Mutating a helical minibinder against a cytochrome P450

The target was a cytochrome P450 from Hymenoptera, possibly a single domain of it, with the sequence: MSFGIQDYIFLKELVRNEVSAVIDANGGKLTMAALNDMPYLERCLKESLRLYPSVPLISRVLSEDVKIQSYLLPNGTVLHINIVDIHRDPNFWSNPNEFDPDRFLPEKIQKRHPYSYLPFSAGPRNCIGQRFAMLELKTIVASLVYNFYLEPVDYIRDLRMMTDIITRVTRPIRTRFVPINRAT

The starting design was a 63-residue minibinder with the sequence: MSEEEKKEIKKKAEEHYERFMKALDRFLEQLSKNGGPDSEPEIFKKFLKELQELSAEFYEEFL

Computed backbone of the complex, before any changes:
Amino acid sequence: MSFGIQDYIFLKELVRNEVSAVIDANGGKLTMAALNDMPYLERCLKESLRLYPSVPLISRVLSEDVKIQSYLLPNGTVLHINIVDIHRDPNFWSNPNEFDPDRFLPEKIQKRHPYSYLPFSAGPRNCIGQRFAMLELKTIVASLVYNFYLEPVDYIRDLRMMTDIITRVTRPIRTRFVPINRAT
Amino acid sequence: MSEEEKKEIKKKAEEHYERFMKALDRFLEQLSKNGGPDSEPEIFKKFLKELQELSAEFYEEFL
Repeated sequence: MSFGIQDYIFLKELVRNEVSAVIDANGGKLTMAALNDMPYLERCLKESLRLYPSVPLISRVLSEDVKIQSYLLPNGTVLHINIVDIHRDPNFWSNPNEFDPDRFLPEKIQKRHPYSYLPFSAGPRNCIGQRFAMLELKTIVASLVYNFYLEPVDYIRDLRMMTDIITRVTRPIRTRFVPINRAT
Repeated sequence: MSEEEKKEIKKKAEEHYERFMKALDRFLEQLSKNGGPDSEPEIFKKFLKELQELSAEFYEEFL
């Protein structure tokens, strides 16, 4: 079973409906309270970052010998951690190449190994920055879907665009933004 | 982390978010007024560049 263009269009309408309802209930304003009340948008963003993580590969140098299962990794070994491959590992993710926001429902998160999902590069400085980056991404995407009809050429490109926003990478945009005329 | 440190971090994060929202408002206005296939890439590029500058300032002051 594969994710198709009709499934993508349906998911976009669910996001637009959620965002519009929440913003309208908050007087047409995108407040912090409104942003905290958009769980479907948040799940879609988390799934976008699973498929297109902000840092696809990280490297670590061991400062001591480390035993993993039956292998001894000596001091000075350089470990390369392929986050894209972890995020698509079928041992952690059923149908790993499909876009499915329901993977991030609270009951499914609780069952998952915590290192199976590394959407941002890990570091001691990152915990506040990661939370803030997600808040910024939510704010940008909610603003876009509330104010514009988005007419993508390619749904994979729309998922990649969300990651590019977080990483601040400038790529050619293939999505058209058609203003929505709202009375308020 | 001390309560004073948490309070200072929160205040700086709020100030940063206000600057982010101003940049976003400018971006949305430009996209609405001047959007279209020929201009949207440059509007988006300008917005992302502003976000890069804000992020660098935030991390530099904080971390």

Nothing was measured experimentally, and all structures and binding effects are computational predictions.

The first step introduced I9P/F44H/F47Q into the binder. Ile9, in helix 1, had grazed the target's Ile128, while in helix 2 Phe44 had packed against target Ile165 and Ile173, and Phe47 against Ile140. For this variant, the interface was predicted to bind worse. The binder shifted: Pro9 still grazed Ile128, His44 only just reached Ile173, and Gln47 had no lasting contact. Polar side chains probably suited these isoleucines poorly, although proline may also have disturbed helix 1.

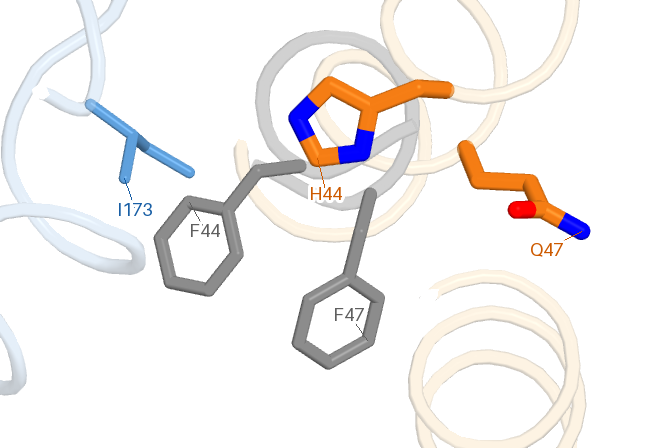
F44H/F47Q near target Ile173, with the old binder laid onto the new pose, old side chains in gray, new ones in orange and target residues in blue. These views use one predicted model apiece and draw its polar contacts as dashes; the text goes by what most predictions agree on, which may be fewer bonds.

The second step, again from the starting design, was L31P/F47I/L48F. Binder Leu31 had rested on the target's Phe148 and Phe177, Phe47 on Ile140, and Leu48 on Ile165 and Thr170. Predicted affinity decreased sharply relative to the running best. In a shifted pose, Phe48 lay against target Ile165 and Ile173, but Pro31 and Ile47 had disengaged. Lost hydrophobic packing and a helix-breaking proline were both plausible causes.

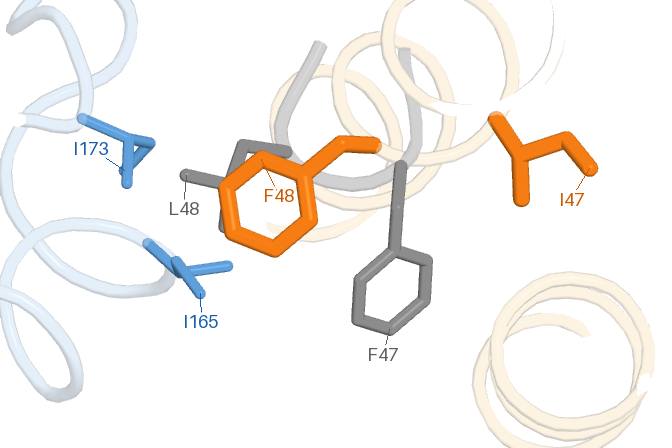
L48F/F47I near target Ile165 and Ile173, with the old binder laid onto the new pose.

Next, H16F/F27L replaced binder His16, which had hydrogen-bonded to the target's Glu136, and Phe27, which had leaned on its Leu144. In the model, the pair appeared to leave the binder far worse at binding. The variant could not be placed reliably, so its contacts were unknown. Phenylalanine cannot reproduce the histidine's hydrogen bond, but the effects of the two mutations could not be separated.

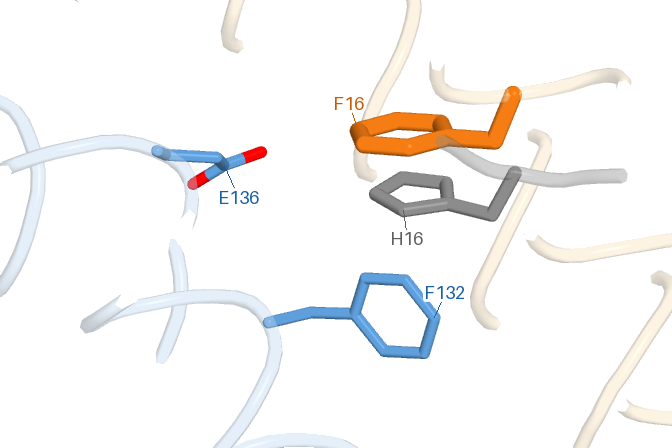
H16F beside target Phe132 and Glu136.

The fourth step made L24V/F27W/S32Q along helix 1. Binder Leu24 had covered the target's Thr139 and Ile140, Phe27 its Leu144, and Ser32 its Phe148. With these mutations, the modelled complex seemed more loosely bound. Val24 kept only Thr139, Trp27 found no stable partner, and Gln32 hydrogen-bonded to target Asn147. The binder also moved, taking its Leu31 off target Phe148 and Phe177, and the new polar contact apparently did not repay the lost packing.

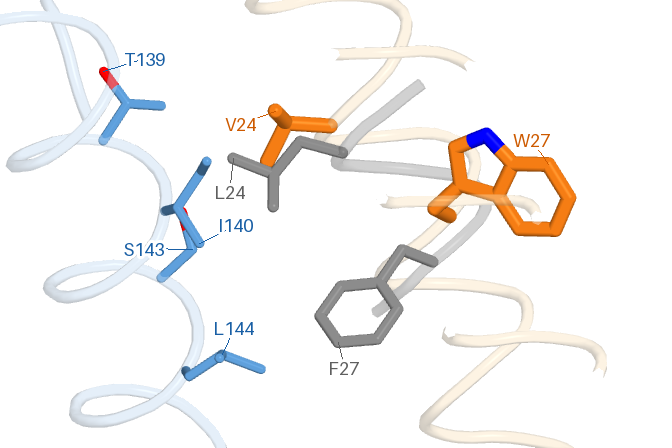
L24V/F27W beside target Thr139, Ile140, Ser143 and Leu144.

The fifth step was L31D/F44S/L48V. Binder Leu31 had contacted the target's Phe148 and Phe177, Phe44 its Ile165 and Ile173, and Leu48 its Ile165 and Thr170. The variant was expected to bind much less tightly than the running best. No dependable arrangement emerged. Burying a charged aspartate against aromatic rings is costly, and serine and valine offer less nonpolar surface than the residues they replaced, so each mutation may have contributed.

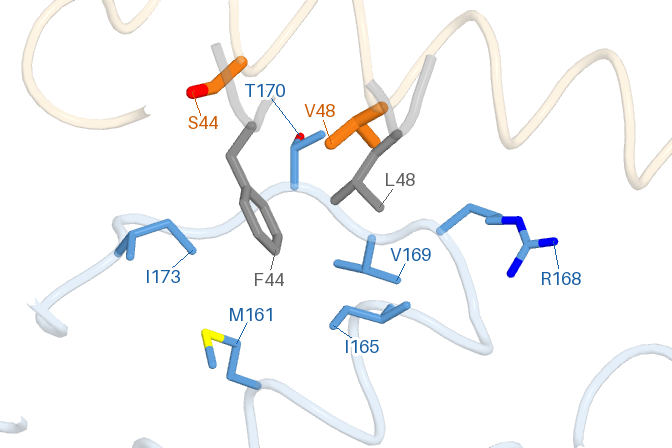
L48V/F44S laid onto the earlier pose, with target Met161, Ile165, Arg168, Val169, Thr170 and Ile173.

The sixth step combined F20L/I43A. Binder Phe20 had lain across the target's Glu136, Thr139 and Ile140, whereas Ile43 had no persistent contact with the target. The mutations severely compromised predicted affinity, and the binder's position became uncertain. The contacts did not explain the result. Shortening Ile43 might have loosened the binder's own fold, but neither mutation was tested alone.

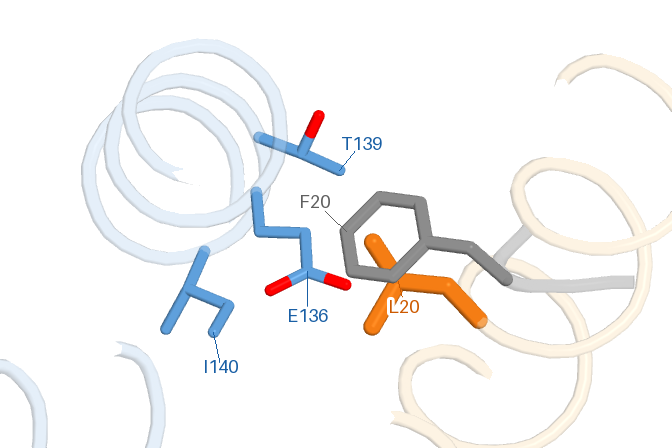
F20L beside target Glu136, Thr139 and Ile140.

F20A/L28M then changed the same phenylalanine together with binder Leu28, which had sat on the target's Ser143. For this variant, the computed interface bound far worse. The pose shifted, and Met28 extended over target Ser143, Asn147 and Phe148, while Ala20 retained only Glu136. A methyl group was probably too small to fill the space over Thr139, despite the methionine's wider reach elsewhere.

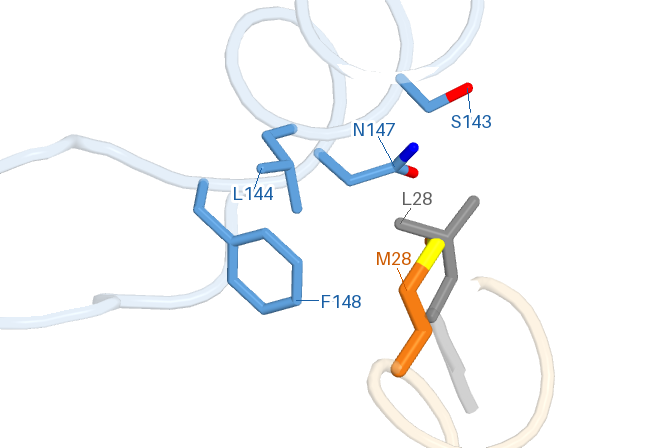
L28M beside target Ser143, Leu144, Asn147 and Phe148.

The eighth step, F20N/Y59S, again removed the binder's ring from target Glu136, Thr139 and Ile140, and also replaced Tyr59, which had rested on target Gly129. Computed affinity fell far below that of the running best, and no clear binding mode was found. Exchanging aromatic side chains for small polar ones likely removed much of the surface that binding could bury.

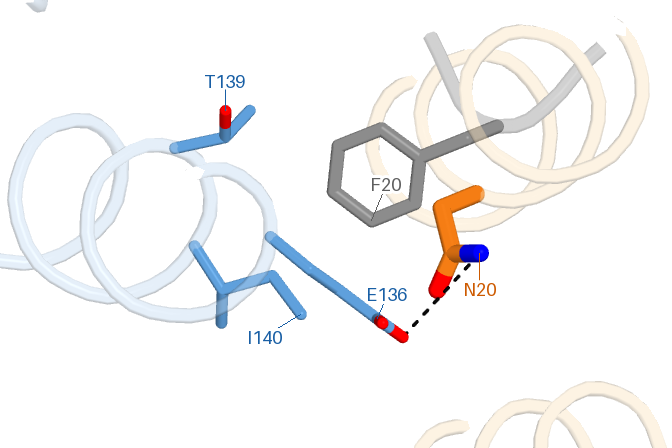
F20N beside target Glu136, Thr139 and Ile140.

The ninth step made L24E/F44Y/Y59E. Binder Leu24 had touched the target's Thr139 and Ile140, Phe44 its Ile165 and Ile173, and Tyr59 its Gly129. In the model, these changes appeared to leave the binder much worse at binding, with no trustworthy placement. Glutamate at position 24 would bring a charge to a largely nonpolar patch, and the hydroxyl of Tyr44 may have been similarly unwelcome among isoleucines.

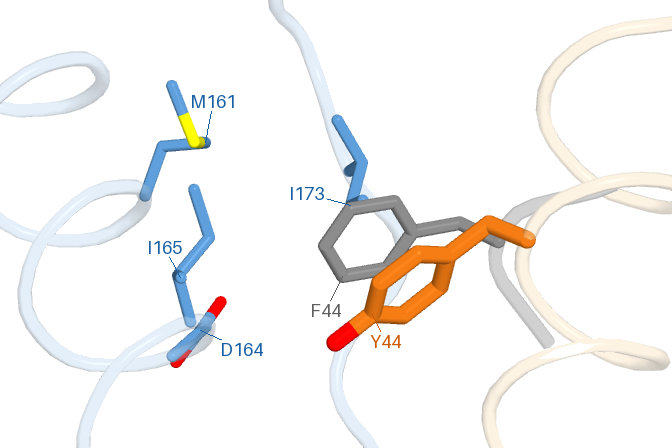
F44Y beside target Met161, Asp164, Ile165 and Ile173.

The tenth step was A13K/F20Y/Q52V. Binder Ala13 had brushed the target's Phe132, Phe20 had covered its Glu136, Thr139 and Ile140, and Gln52 had packed against its Arg168 and hydrogen-bonded to that residue's backbone. With these mutations, the predicted complex seemed far more loosely bound, and its geometry was unresolved. Lysine or the added hydroxyl may have crowded the target's helix, and valine has no side-chain group for hydrogen bonding.

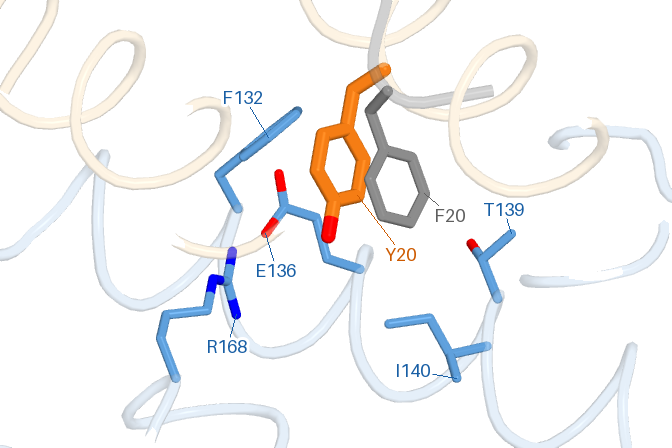
F20Y laid onto the earlier pose, with target Phe132, Glu136, Thr139, Ile140 and Arg168.

H16S/L24S followed, replacing the binder histidine that had bonded to target Glu136 and the leucine that had covered target Thr139 and Ile140. The variant was predicted to bind much less tightly than the running best, which was still the starting design. It had no well-defined position on the target. Valine, glutamate and serine at position 24 had now all accompanied losses, suggesting a need for leucine's length and nonpolar character, although each came with other mutations.

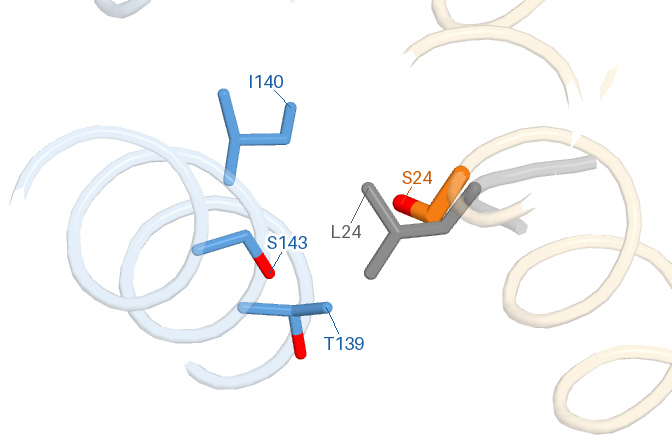
L24S beside target Thr139, Ile140 and Ser143.

The twelfth step introduced F20L/S32T/E40Q. Binder Phe20 had spanned the target's Glu136, Thr139 and Ile140, Ser32 had touched its Phe148, and Glu40 had lain against its Phe177 while hydrogen-bonding to that residue's backbone. The mutations boosted predicted affinity, and all three were carried forward in the new running best. Leu20 kept Glu136 and Thr139, and Thr32 only skimmed target Phe148 and Pro179. Gln40 stayed on Phe177 but now bonded to the backbone of target Thr175. Elsewhere, binder Tyr17 gained a hydrogen bond to the backbone of target Leu30 and packing against Thr31 and Leu35, while binder Met21 left Thr139.

An amide can donate a hydrogen bond to a backbone carbonyl, which a charged carboxylate cannot, so glutamine may have suited this stretch of the target better. Closer seating of Tyr17 may also have helped, and no single mutation could be credited. F20L had also been part of the heavy predicted loss in the sixth step, which showed how much the accompanying mutations mattered.

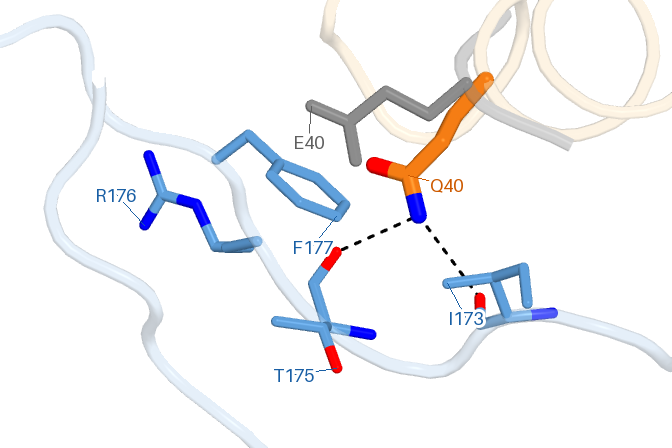
E40Q beside target Ile173, Thr175, Arg176 and Phe177.

On this background, the thirteenth step made E14Y/Q40M/F44L. Binder Glu14 had lightly touched the target's Met32, Gln40 had engaged its Thr175 backbone and Phe177, and Phe44 had packed against its Ile173 and Phe177. For this variant, the interface was predicted to bind far worse, and no reliable pose was obtained. Methionine could not donate the glutamine's hydrogen bond, and leucine probably filled the space of the phenyl ring incompletely.

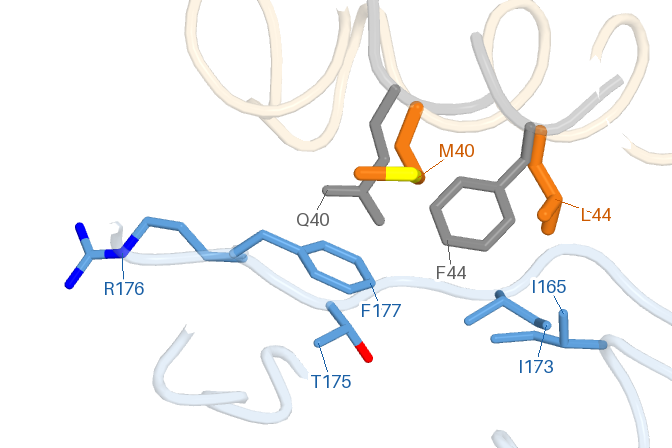
Q40M/F44L beside target Ile165, Ile173, Thr175, Arg176 and Phe177.

The fourteenth step was E14Y/Y17E/S55E. Binder Glu14 had grazed the target's Met32, and Ser55 had hydrogen-bonded to its Arg168. Binder Tyr17 had bonded to the target's Leu30 backbone while nestling among Thr31, Met32, Leu35, Leu135 and Thr139. Predicted affinity decreased greatly relative to the running best. Tyr14 made no sustained contact, and Glu17 kept only Met32. Glu55 formed a salt bridge with Arg168 but also lay near the like charge of target Glu136. Emptying the tyrosine's site was a likely cause, and repulsion may have offset the salt bridge.

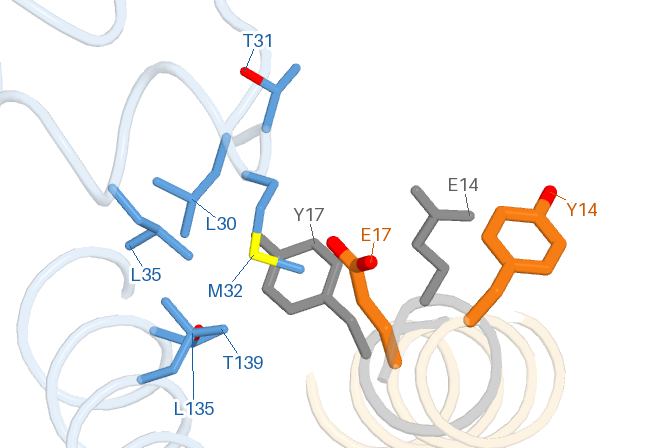
Y17E/E14Y beside target Leu30, Thr31, Met32, Leu35, Leu135 and Thr139.

Y17F/Q52N next removed only the hydroxyl from the binder tyrosine that had bonded to target Leu30, and shortened Gln52, which by now only brushed target Arg168. In the model, the pair appeared to leave the binder no better or worse at binding, and it was not carried forward. Phe17 packed against target Leu30, Thr31, Met32 and Thr139, and Asn52 against Arg168. The ring at position 17 therefore seemed to matter more than its hydrogen bond, although new packing by binder Glu14, Met21 and Leu48 could have masked a cost.

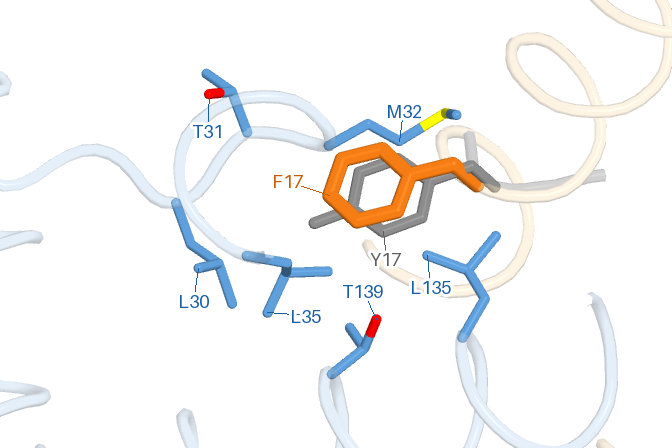
Y17F beside target Leu30, Thr31, Met32, Leu35, Leu135 and Thr139.

The sixteenth step made H16W/L48M. Binder His16 had packed against the target's Phe132 and hydrogen-bonded to its Glu136, while Leu48 had rested only on its Thr170. With these mutations, the modelled complex seemed more tightly bound, and the variant became the running best. Trp16 gave up the hydrogen bond but spread across target Phe132, Leu135 and Glu136, and Met48 reached Ile165, Arg168 and Thr170. Binder Glu14 and Tyr17 gained packing against target Met32 and Leu30, respectively, while binder Phe27 lost Leu144.

The broad indole and the long, flexible methionine probably buried more surface, though their shares could not be separated. Because this design did without both the Glu136 hydrogen bond and the Phe27 contact, losing those interactions was unlikely to be the whole explanation for the H16F/F27L result.

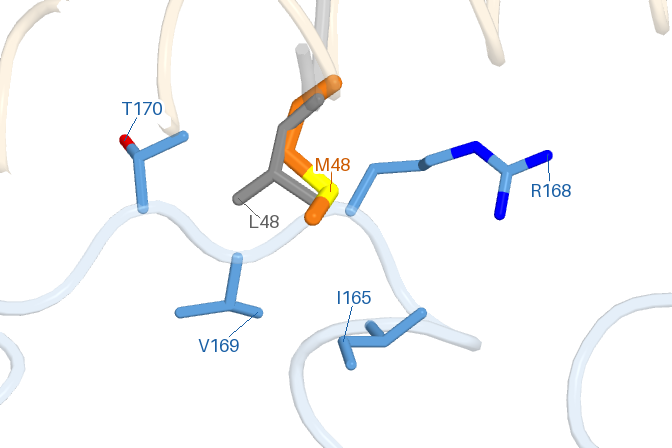
L48M beside target Ile165, Arg168, Val169 and Thr170.

The best design overall, predicted to bind better than the start and with a confidently modelled interface, carried H16W/F20L/S32T/E40Q/L48M and had the sequence: MSEEEKKEIKKKAEEWYERLMKALDRFLEQLTKNGGPDSQPEIFKKFMKELQELSAEFYEEFL

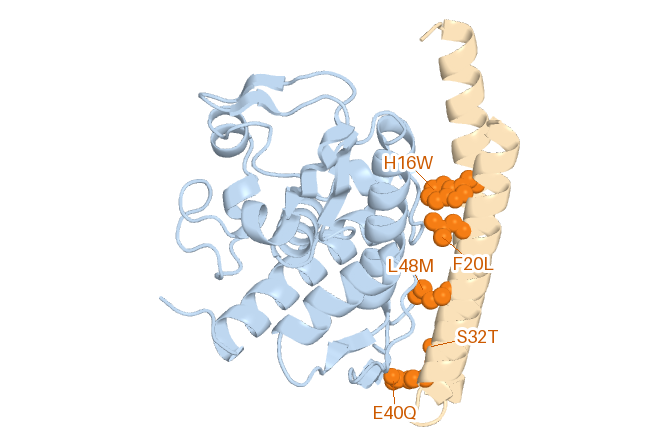
The whole final complex, with the target in pale blue, the binder in pale orange and side chains that differ from the start as orange spheres.

Taken together, the predictions favored a largely hydrophobic face built from both binder helices, although each preference was inferred from combined mutations. On helix 1, they favored tryptophan at position 16 over the target's Phe132 and Leu135, and an aromatic ring at 17, either tyrosine or phenylalanine, against its Thr31 and Met32. Sizeable nonpolar residues at 20 and 24, both leucines in the best design, covered the target helix around Thr139, and leucine at 31 met target Phe148 and Phe177. On helix 2, they favored glutamine at 40 for the target's Thr175 backbone, phenylalanines at 44 and 47 for its Ile173 and Ile140, and methionine at 48 for its Ile165, Arg168 and Thr170, with serine retained at 55 to bond to Arg168.

The predictions disfavored variants with proline in a helix or with small, polar or charged replacements at the hydrophobic positions. An added hydrogen bond or salt bridge did not rescue predicted binding when that central packing was lost.